An isoleucine lay at the heart of the modelled binding site on the Serratia biofilm development protein YmgB/AriR, offering a hydrophobic foothold on a helical surface rich in charged side chains. Variants of a 90-residue minibinder were ranked against this target, each compared with the best design up to that point, called the incumbent. None was made or assayed, so all structures and binding effects are predictions.

Target sequence: MIDYSLYGLDNKDVELYREQIYNLVGKSVVQVLSSSKPITKQNILAYLIKEVERQPEDYCQKLHRAAIEVIGVSGR

Starting binder: SPTLLELLQALVRQREGMSVRVLIREMSHLVRAFHDGGATAPDEEAEEMIRLIREVVAEAPPEEREEAERALREMEAMAEEMQRRWRAAQ

Backbone model:
């Protein structure tokens, strides 16, 4: 469904990216709850966008950007 | 807690290697999420958000212009609603 090449990721590794994205989303949920905020798209997206700036590696930045897309299309 | 404007600015700063189409899509996801979540925006913030979105949309190549303009209209409408919410709460 998602074209990972738009994010500079190889589409033949989709299963790997999906697992890593789900882990990032899970982390975001824990962080939002830890901040006593409701679990909403806006709070999850805000967390993920801020985390892109904190990533030391290009791959991790790309993965977070892909996670933003996954959350953005979910529940539309 | 960052504002919607600050998050849009972060997306624009982070756009290296991202097409204008993808950037517009991500901005649209963010604006819609905040709008649907009941966000408000003071006048100055709403105006600045609209200026930023227009600047990005202006970068769209001719073959993407109709799609980009449609996204712009949608995001402007949501930003203006956030502005109306703010005014109503004052």

In the starting model, that isoleucine, target I49, was covered by the binder's L7 and L11 from helix 1 and L30 from helix 2. Below, residues belong to the binder unless assigned to the target.

## Variant 1: R13->S

R13, in helix 1, formed a salt bridge with target E53. Swapping it for serine gave a variant that ranked far worse than the starting design. No reliable binding arrangement was predicted, plausibly because serine has neither the reach nor the charge to pair with the glutamate.

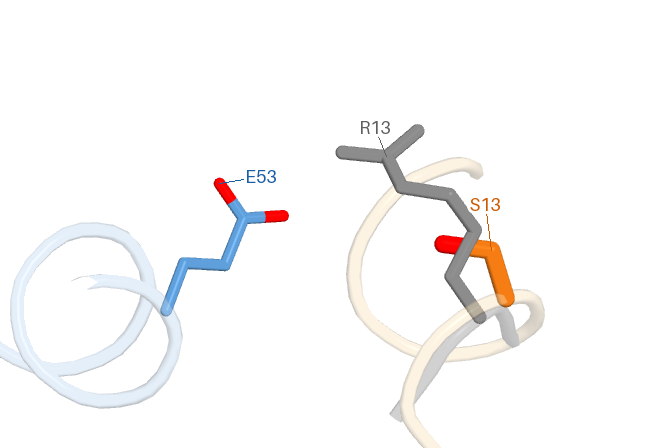
R13->S near target E53, overlaid on the earlier design's pose, with the old side chain gray, the new one orange and the target's residues blue. Here and below, any dashes link polar atoms that lie close in one sampled model; the text goes by what most predictions agree on, which may be fewer bonds.

## Variant 2: R13->D

Aspartate next replaced the same arginine, the partner of target E53. This variant also ranked far worse and could not be placed on the target with confidence. Repulsion between the acids may have contributed, although the serine result suggested that losing arginine was damaging enough.

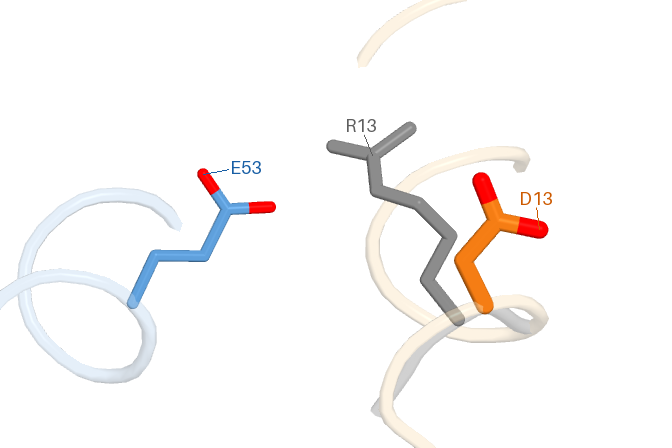
R13->D near target E53, overlaid on the earlier design's pose.

## Variant 3: R13->G

A swap to glycine removed the side chain that reached target E53. Again the design ranked far worse, with its placement unresolved. Glycine can destabilize a helix, but the simplest explanation for all three swaps was the loss of a long, positive partner for that glutamate.

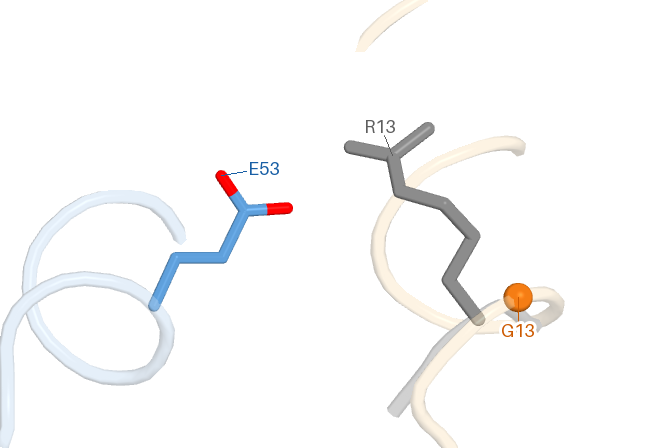
R13->G near target E53, overlaid on the earlier design's pose.

## Variant 4: H29->E and L30->I

Neighbors in helix 2 changed together: H29, which hydrogen-bonded to target E69 and lay against target G72, became glutamate, and L30, which touched target L45 and I49, became isoleucine. The pair ranked worse, leaving the starting design as the incumbent. No dependable complex emerged. An acid facing target E69 or a beta-branched side chain fitting poorly could have been responsible, but the swaps were not separated.

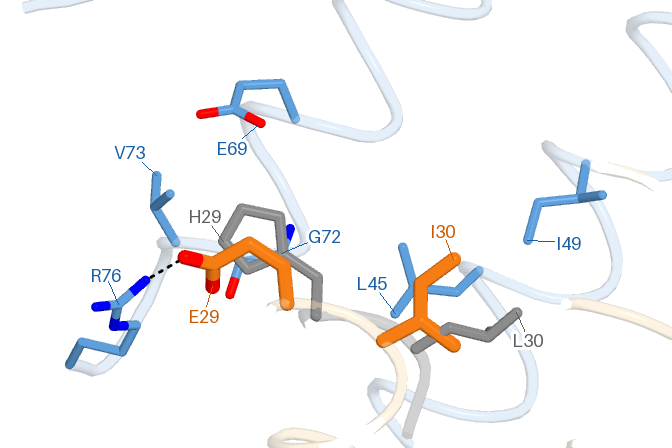
H29->E and L30->I, with target L45, I49, E69 and G72.

## Variant 5: G17->K

Lysine replaced G17, a helix 1 residue with no consistent target contact. The variant ranked far better and became the incumbent. K17 rested against target R65, while Q14 lost its hydrogen bond to the backbone of target I49. Later models of this design also showed K17 forming a salt bridge with target D58 and a hydrogen bond with target Q61. Reaching these partners, perhaps with a steadier helix, probably outweighed the nearby arginine's like charge.

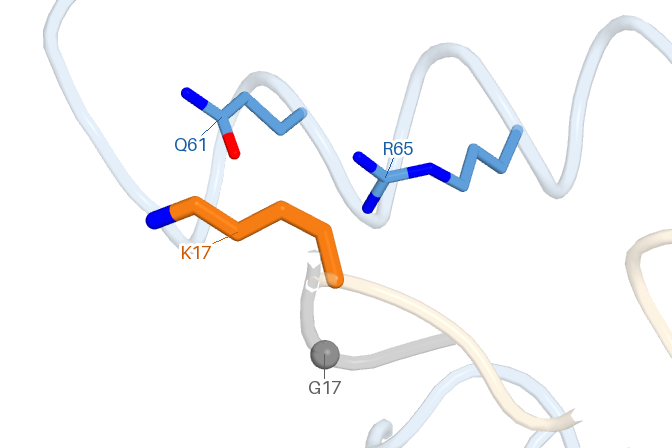
G17->K with target Q61 and R65, the old binder overlaid on the new pose.

## Variant 6: E63->D

E63, in helix 4, had no lasting contact with the target and was shortened to aspartate. The ranking was essentially unchanged, and the swap was not kept. D63 also made no steady contact, as expected for a conservative change away from the interface.

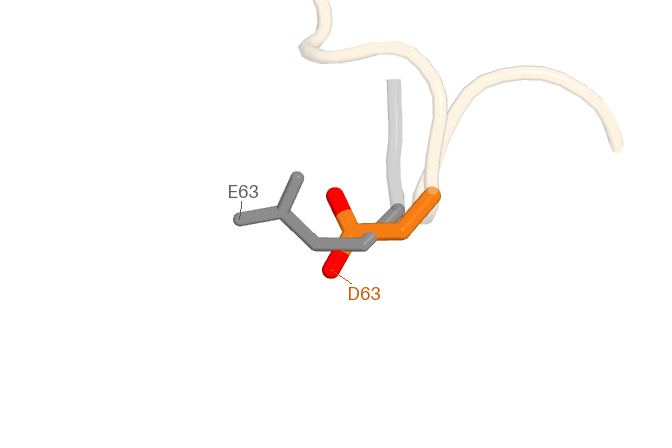
E63->D, with no target residue near enough to be drawn.

## Variant 7: G37->Q

G37 in helix 2, which only grazed target Q42, was swapped for glutamine. The result ranked level with the incumbent, which stayed. Q37 lay against target T40 and Q42, but the added contact may have been too exposed to repay the cost of ordering a flexible side chain.

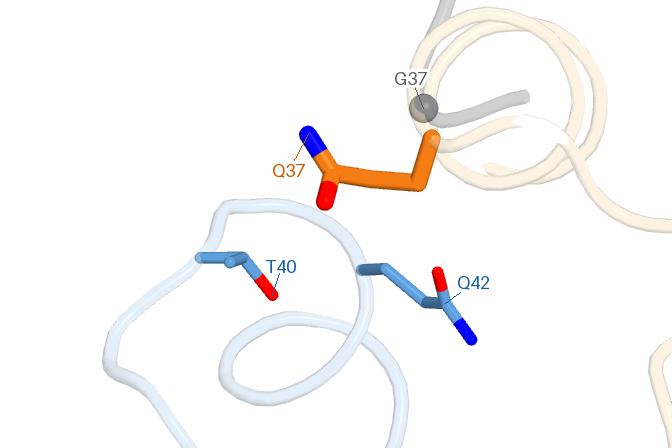
G37->Q beside target T40 and Q42.

## Variant 8: F34->N

The ring of F34, in helix 2, leaned on target Q42. With asparagine in its place, the design ranked about the same and was not adopted. N34 scarcely reached that glutamine, and Q14 lost contact with target V52. The ring's contact with a polar side chain apparently added little to predicted binding.

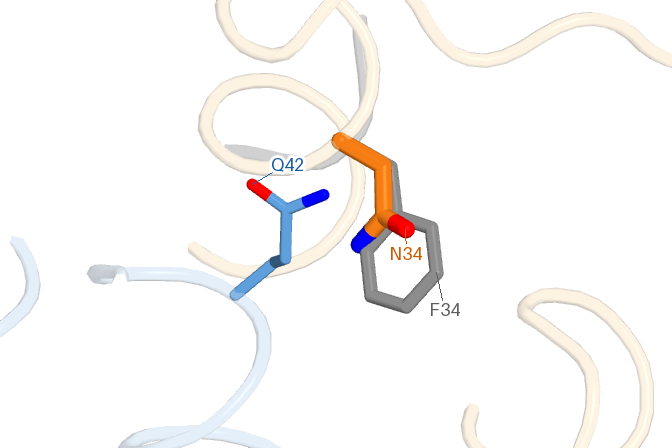
F34->N beside target Q42.

## Variant 9: H29->Y

Tyrosine replaced H29, which in the incumbent hydrogen-bonded to target E69 and lay across target E69, G72 and V73. The ranking hardly moved, and histidine stayed. Y29 reproduced these contacts, suggesting that either ring could cover this stretch of helix while donating a hydrogen bond.

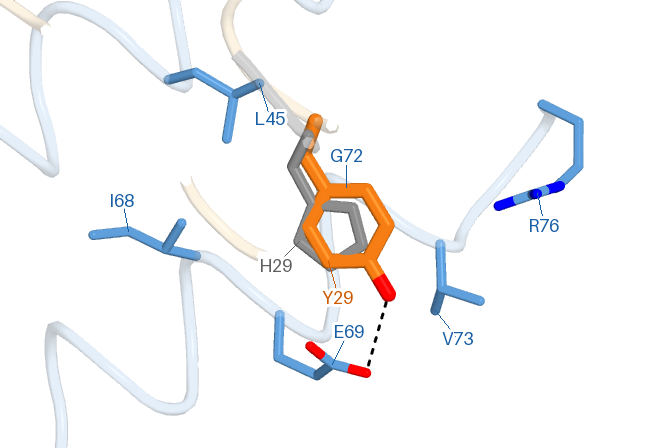
H29->Y among target residues including E69, G72 and V73.

## Variant 10: L11->F

L11, which sat against target I49 from helix 1, was enlarged to phenylalanine. This variant ranked worse. F11 kept that contact and also reached target I68; elsewhere, E26 gained contact with target Y7 and A33 lost it with target Q42. The ring may have been too bulky for the hydrophobic center, shifting helix 2 away from its preferred fit.

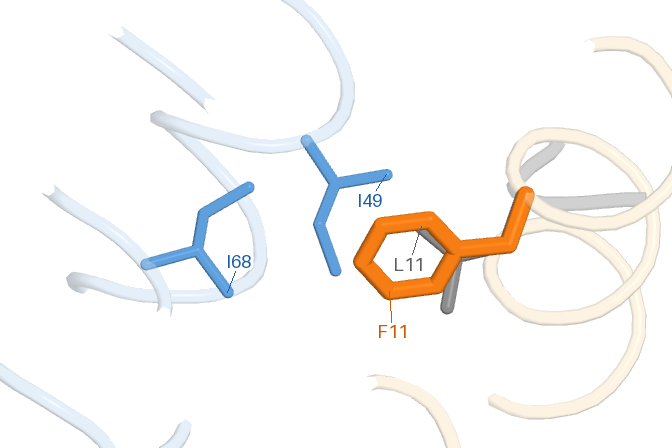
L11->F with target I49 and I68.

## Variant 11: V22->I

V22, in helix 2, touched target L6 and Y7 and was swapped for isoleucine. The variant ranked on a par with the incumbent and was set aside. I22 met the same residues, so this patch seemed to accept an extra carbon without rewarding it.

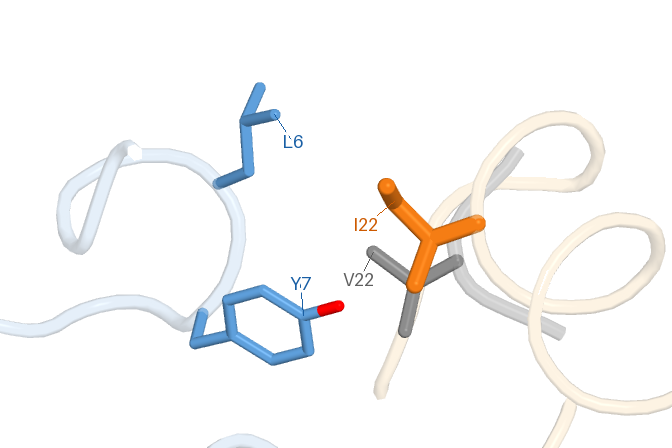
V22->I with target L6 and Y7.

## Variant 12: M18->Y

M18, in the loop between helices 1 and 2, lay along target R65. Tyrosine at this position ranked worse. Y18 still touched the arginine, but Q14 lost contact with target V52. That loss had also occurred in variant 8 without penalty, so the contacts did not explain the result.

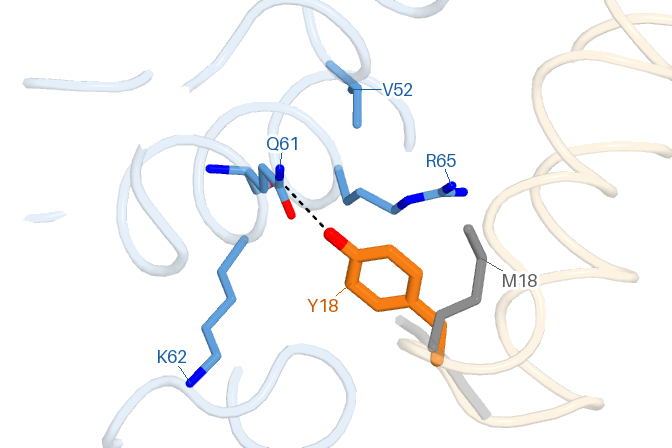
M18->Y with target V52, Q61, K62 and R65.

## Variant 13: E26->Q and G37->S

In helix 2, glutamine replaced E26, which touched target I68, and serine replaced G37, which brushed target Q42. The combination ranked better and became the incumbent, carrying K17 with it. Q26 kept its contact with target I68 and added a hydrogen bond to the backbone of target R65, while S37 met target Q42 and hydrogen-bonded to it.

Unlike glutamate, glutamine can donate a hydrogen bond to a backbone carbonyl. It also removed a negative charge that had been close to target E69 in the starting model. This comparison alone could not apportion the gain between the swaps.

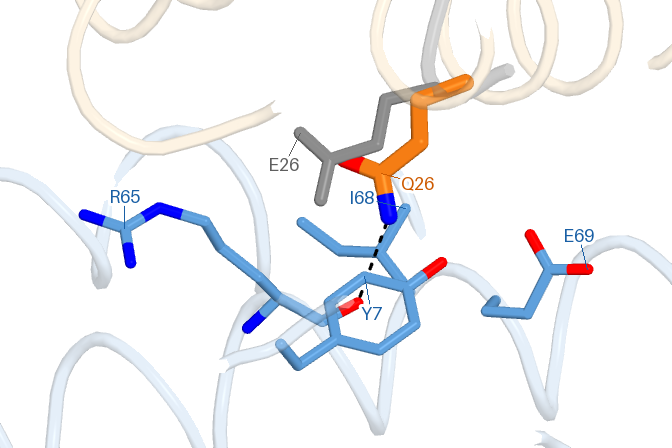
E26->Q with target Y7, R65, I68 and E69.

## Variant 14: S37->G

S37, hydrogen-bonded to target Q42, was returned to glycine. The variant ranked about equal to the incumbent, which retained serine. The hydrogen bond disappeared, and H29 gained one to target R76. Because Q26 held the ranking without S37, E26->Q was the likely source of the preceding gain.

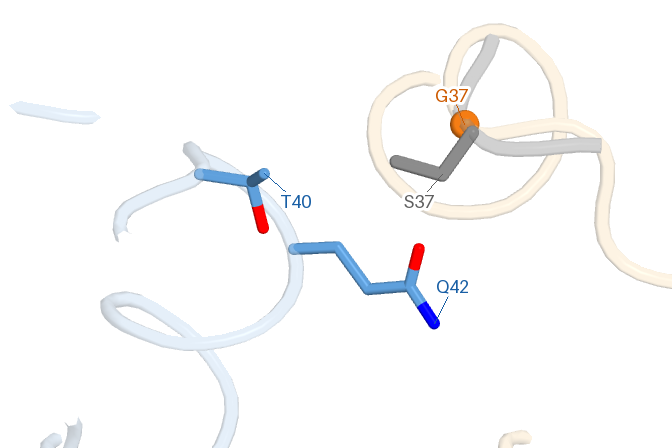
S37->G beside target T40 and Q42.

## Variant 15: A33->M and F34->Q

A33, set against target K41 and Q42 from helix 2, became methionine, while F34, also against target Q42, became glutamine. Together they ranked far worse. M33 additionally reached target L45, and Q34 made only glancing contact with target Q42. Farther off, P2 moved from target K50 to A46, L30 gained contact with target L45, S1 lost its hydrogen bond to target K37, and K17 lost its salt bridge with target D58.

These scattered changes suggested that the binder had shifted. Since F34->N had been tolerated, crowding by methionine was the likelier cause, although it was not examined alone.

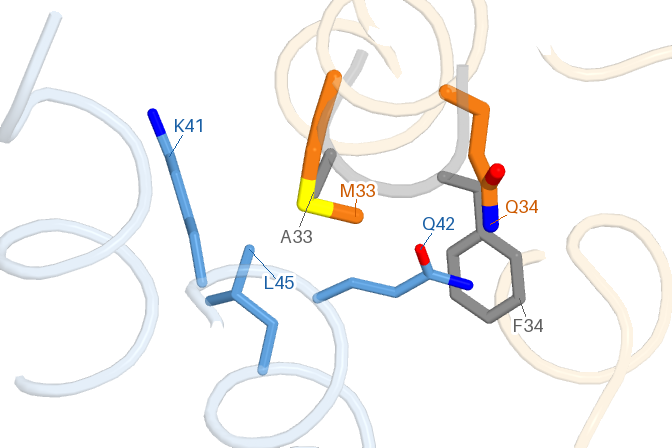
A33->M and F34->Q with target K41, Q42 and L45.

## Variant 16: R25->V

Valine replaced R25, a helix 2 residue that formed a salt bridge with target E69. There was no appreciable change in rank, and arginine was kept. V25 hardly reached the glutamate, implying that this salt bridge mattered much less than the one made by R13.

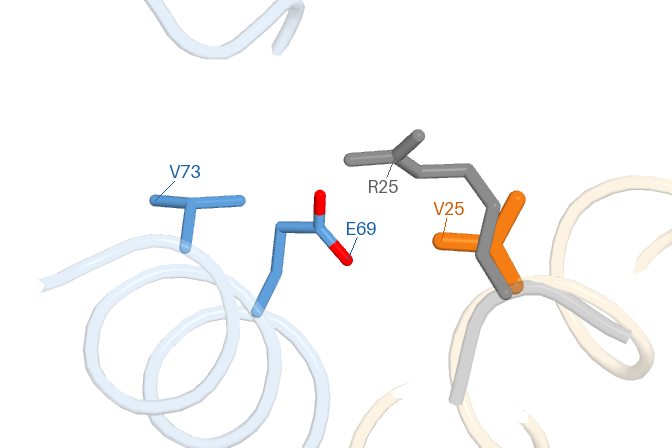
R25->V with target E69 and V73.

## Variant 17: R25->M

The same arginine, paired with target E69, was then swapped for methionine. This too ranked alongside the incumbent without displacing it. M25 only skimmed target Y7 and E69. The charge pair may have been dispensable because water competed for it, or because H29 already engaged that glutamate.

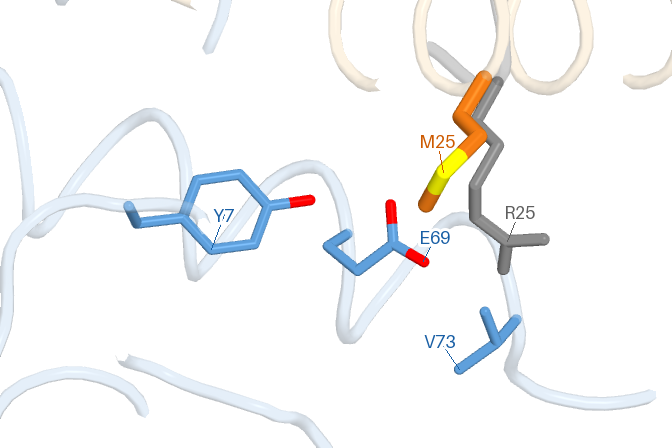
R25->M with target Y7, E69 and V73.

## Variant 18: K17->D and Q26->F

Aspartate replaced K17, which paired with target D58, hydrogen-bonded to target Q61 and lay against target R65. Phenylalanine replaced Q26, which touched target I68 and hydrogen-bonded to the backbone of target R65. The variant ranked far worse.

D17 formed a salt bridge with target R65, and F26 spread over target Y7, R65, I68 and E69, but the earlier polar contacts at both positions were gone. Q14 gained contact with target E53, while P2, L7 and H29 parted from target K50, I49 and V73, respectively. The new contacts apparently could not replace those lost, though neither swap could be blamed individually.

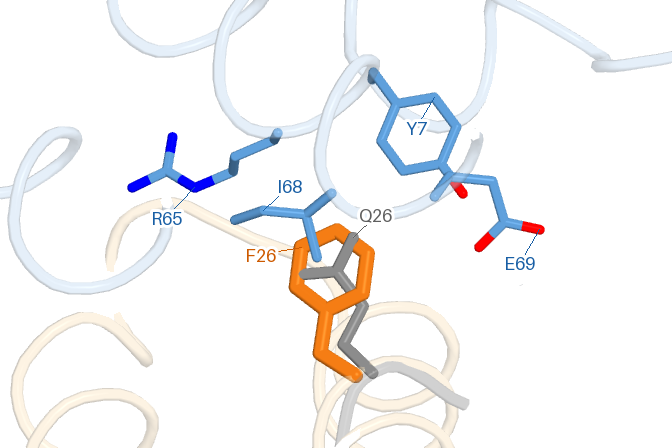
Q26->F with target Y7, R65, I68 and E69.

## The final design and the target's preferences

Variant 13 was the best design overall. It carried G17->K, E26->Q and G37->S, ranked far better than the start, and had a confidently predicted interface.

Final binder: SPTLLELLQALVRQREKMSVRVLIRQMSHLVRAFHDSGATAPDEEAEEMIRLIREVVAEAPPEEREEAERALREMEAMAEEMQRRWRAAQ

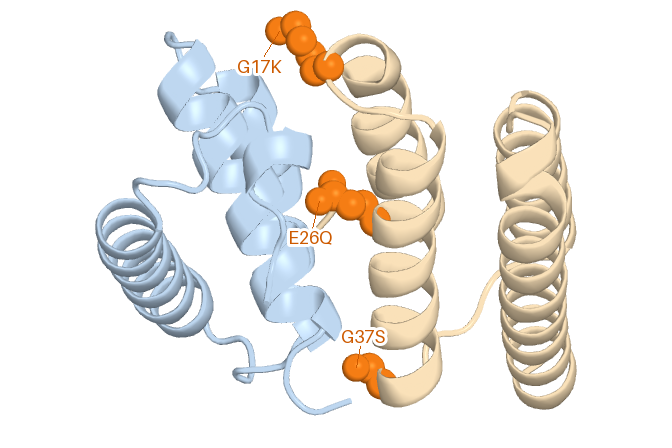
The whole final complex, with the target pale blue, the binder pale orange and side chains that differ from the start as orange spheres.

The predictions favored a binder that covered target I49 with aliphatic side chains, here L7, L11 and L30, and surrounded them with well-placed polar groups. The clearest preferences were arginine at position 13 for target E53, lysine at 17 for the patch around target D58, Q61 and R65, and a neutral hydrogen-bond donor, glutamine, at 26 for the backbone of target R65. Position 29 accepted histidine or tyrosine, position 22 accepted valine or isoleucine, and positions 25, 34 and 37 tolerated each single swap tried.

The predictions disfavored replacing R13 with short side chains and introducing the aromatic rings tried at 11 and 18. Paired swaps argued, less conclusively, against acids at 17 and 29, isoleucine at 30, and bulky hydrophobic residues at 26 and 33. On this surface, matching charge, reach and hydrogen bonding did more for predicted binding than simply touching more of the target.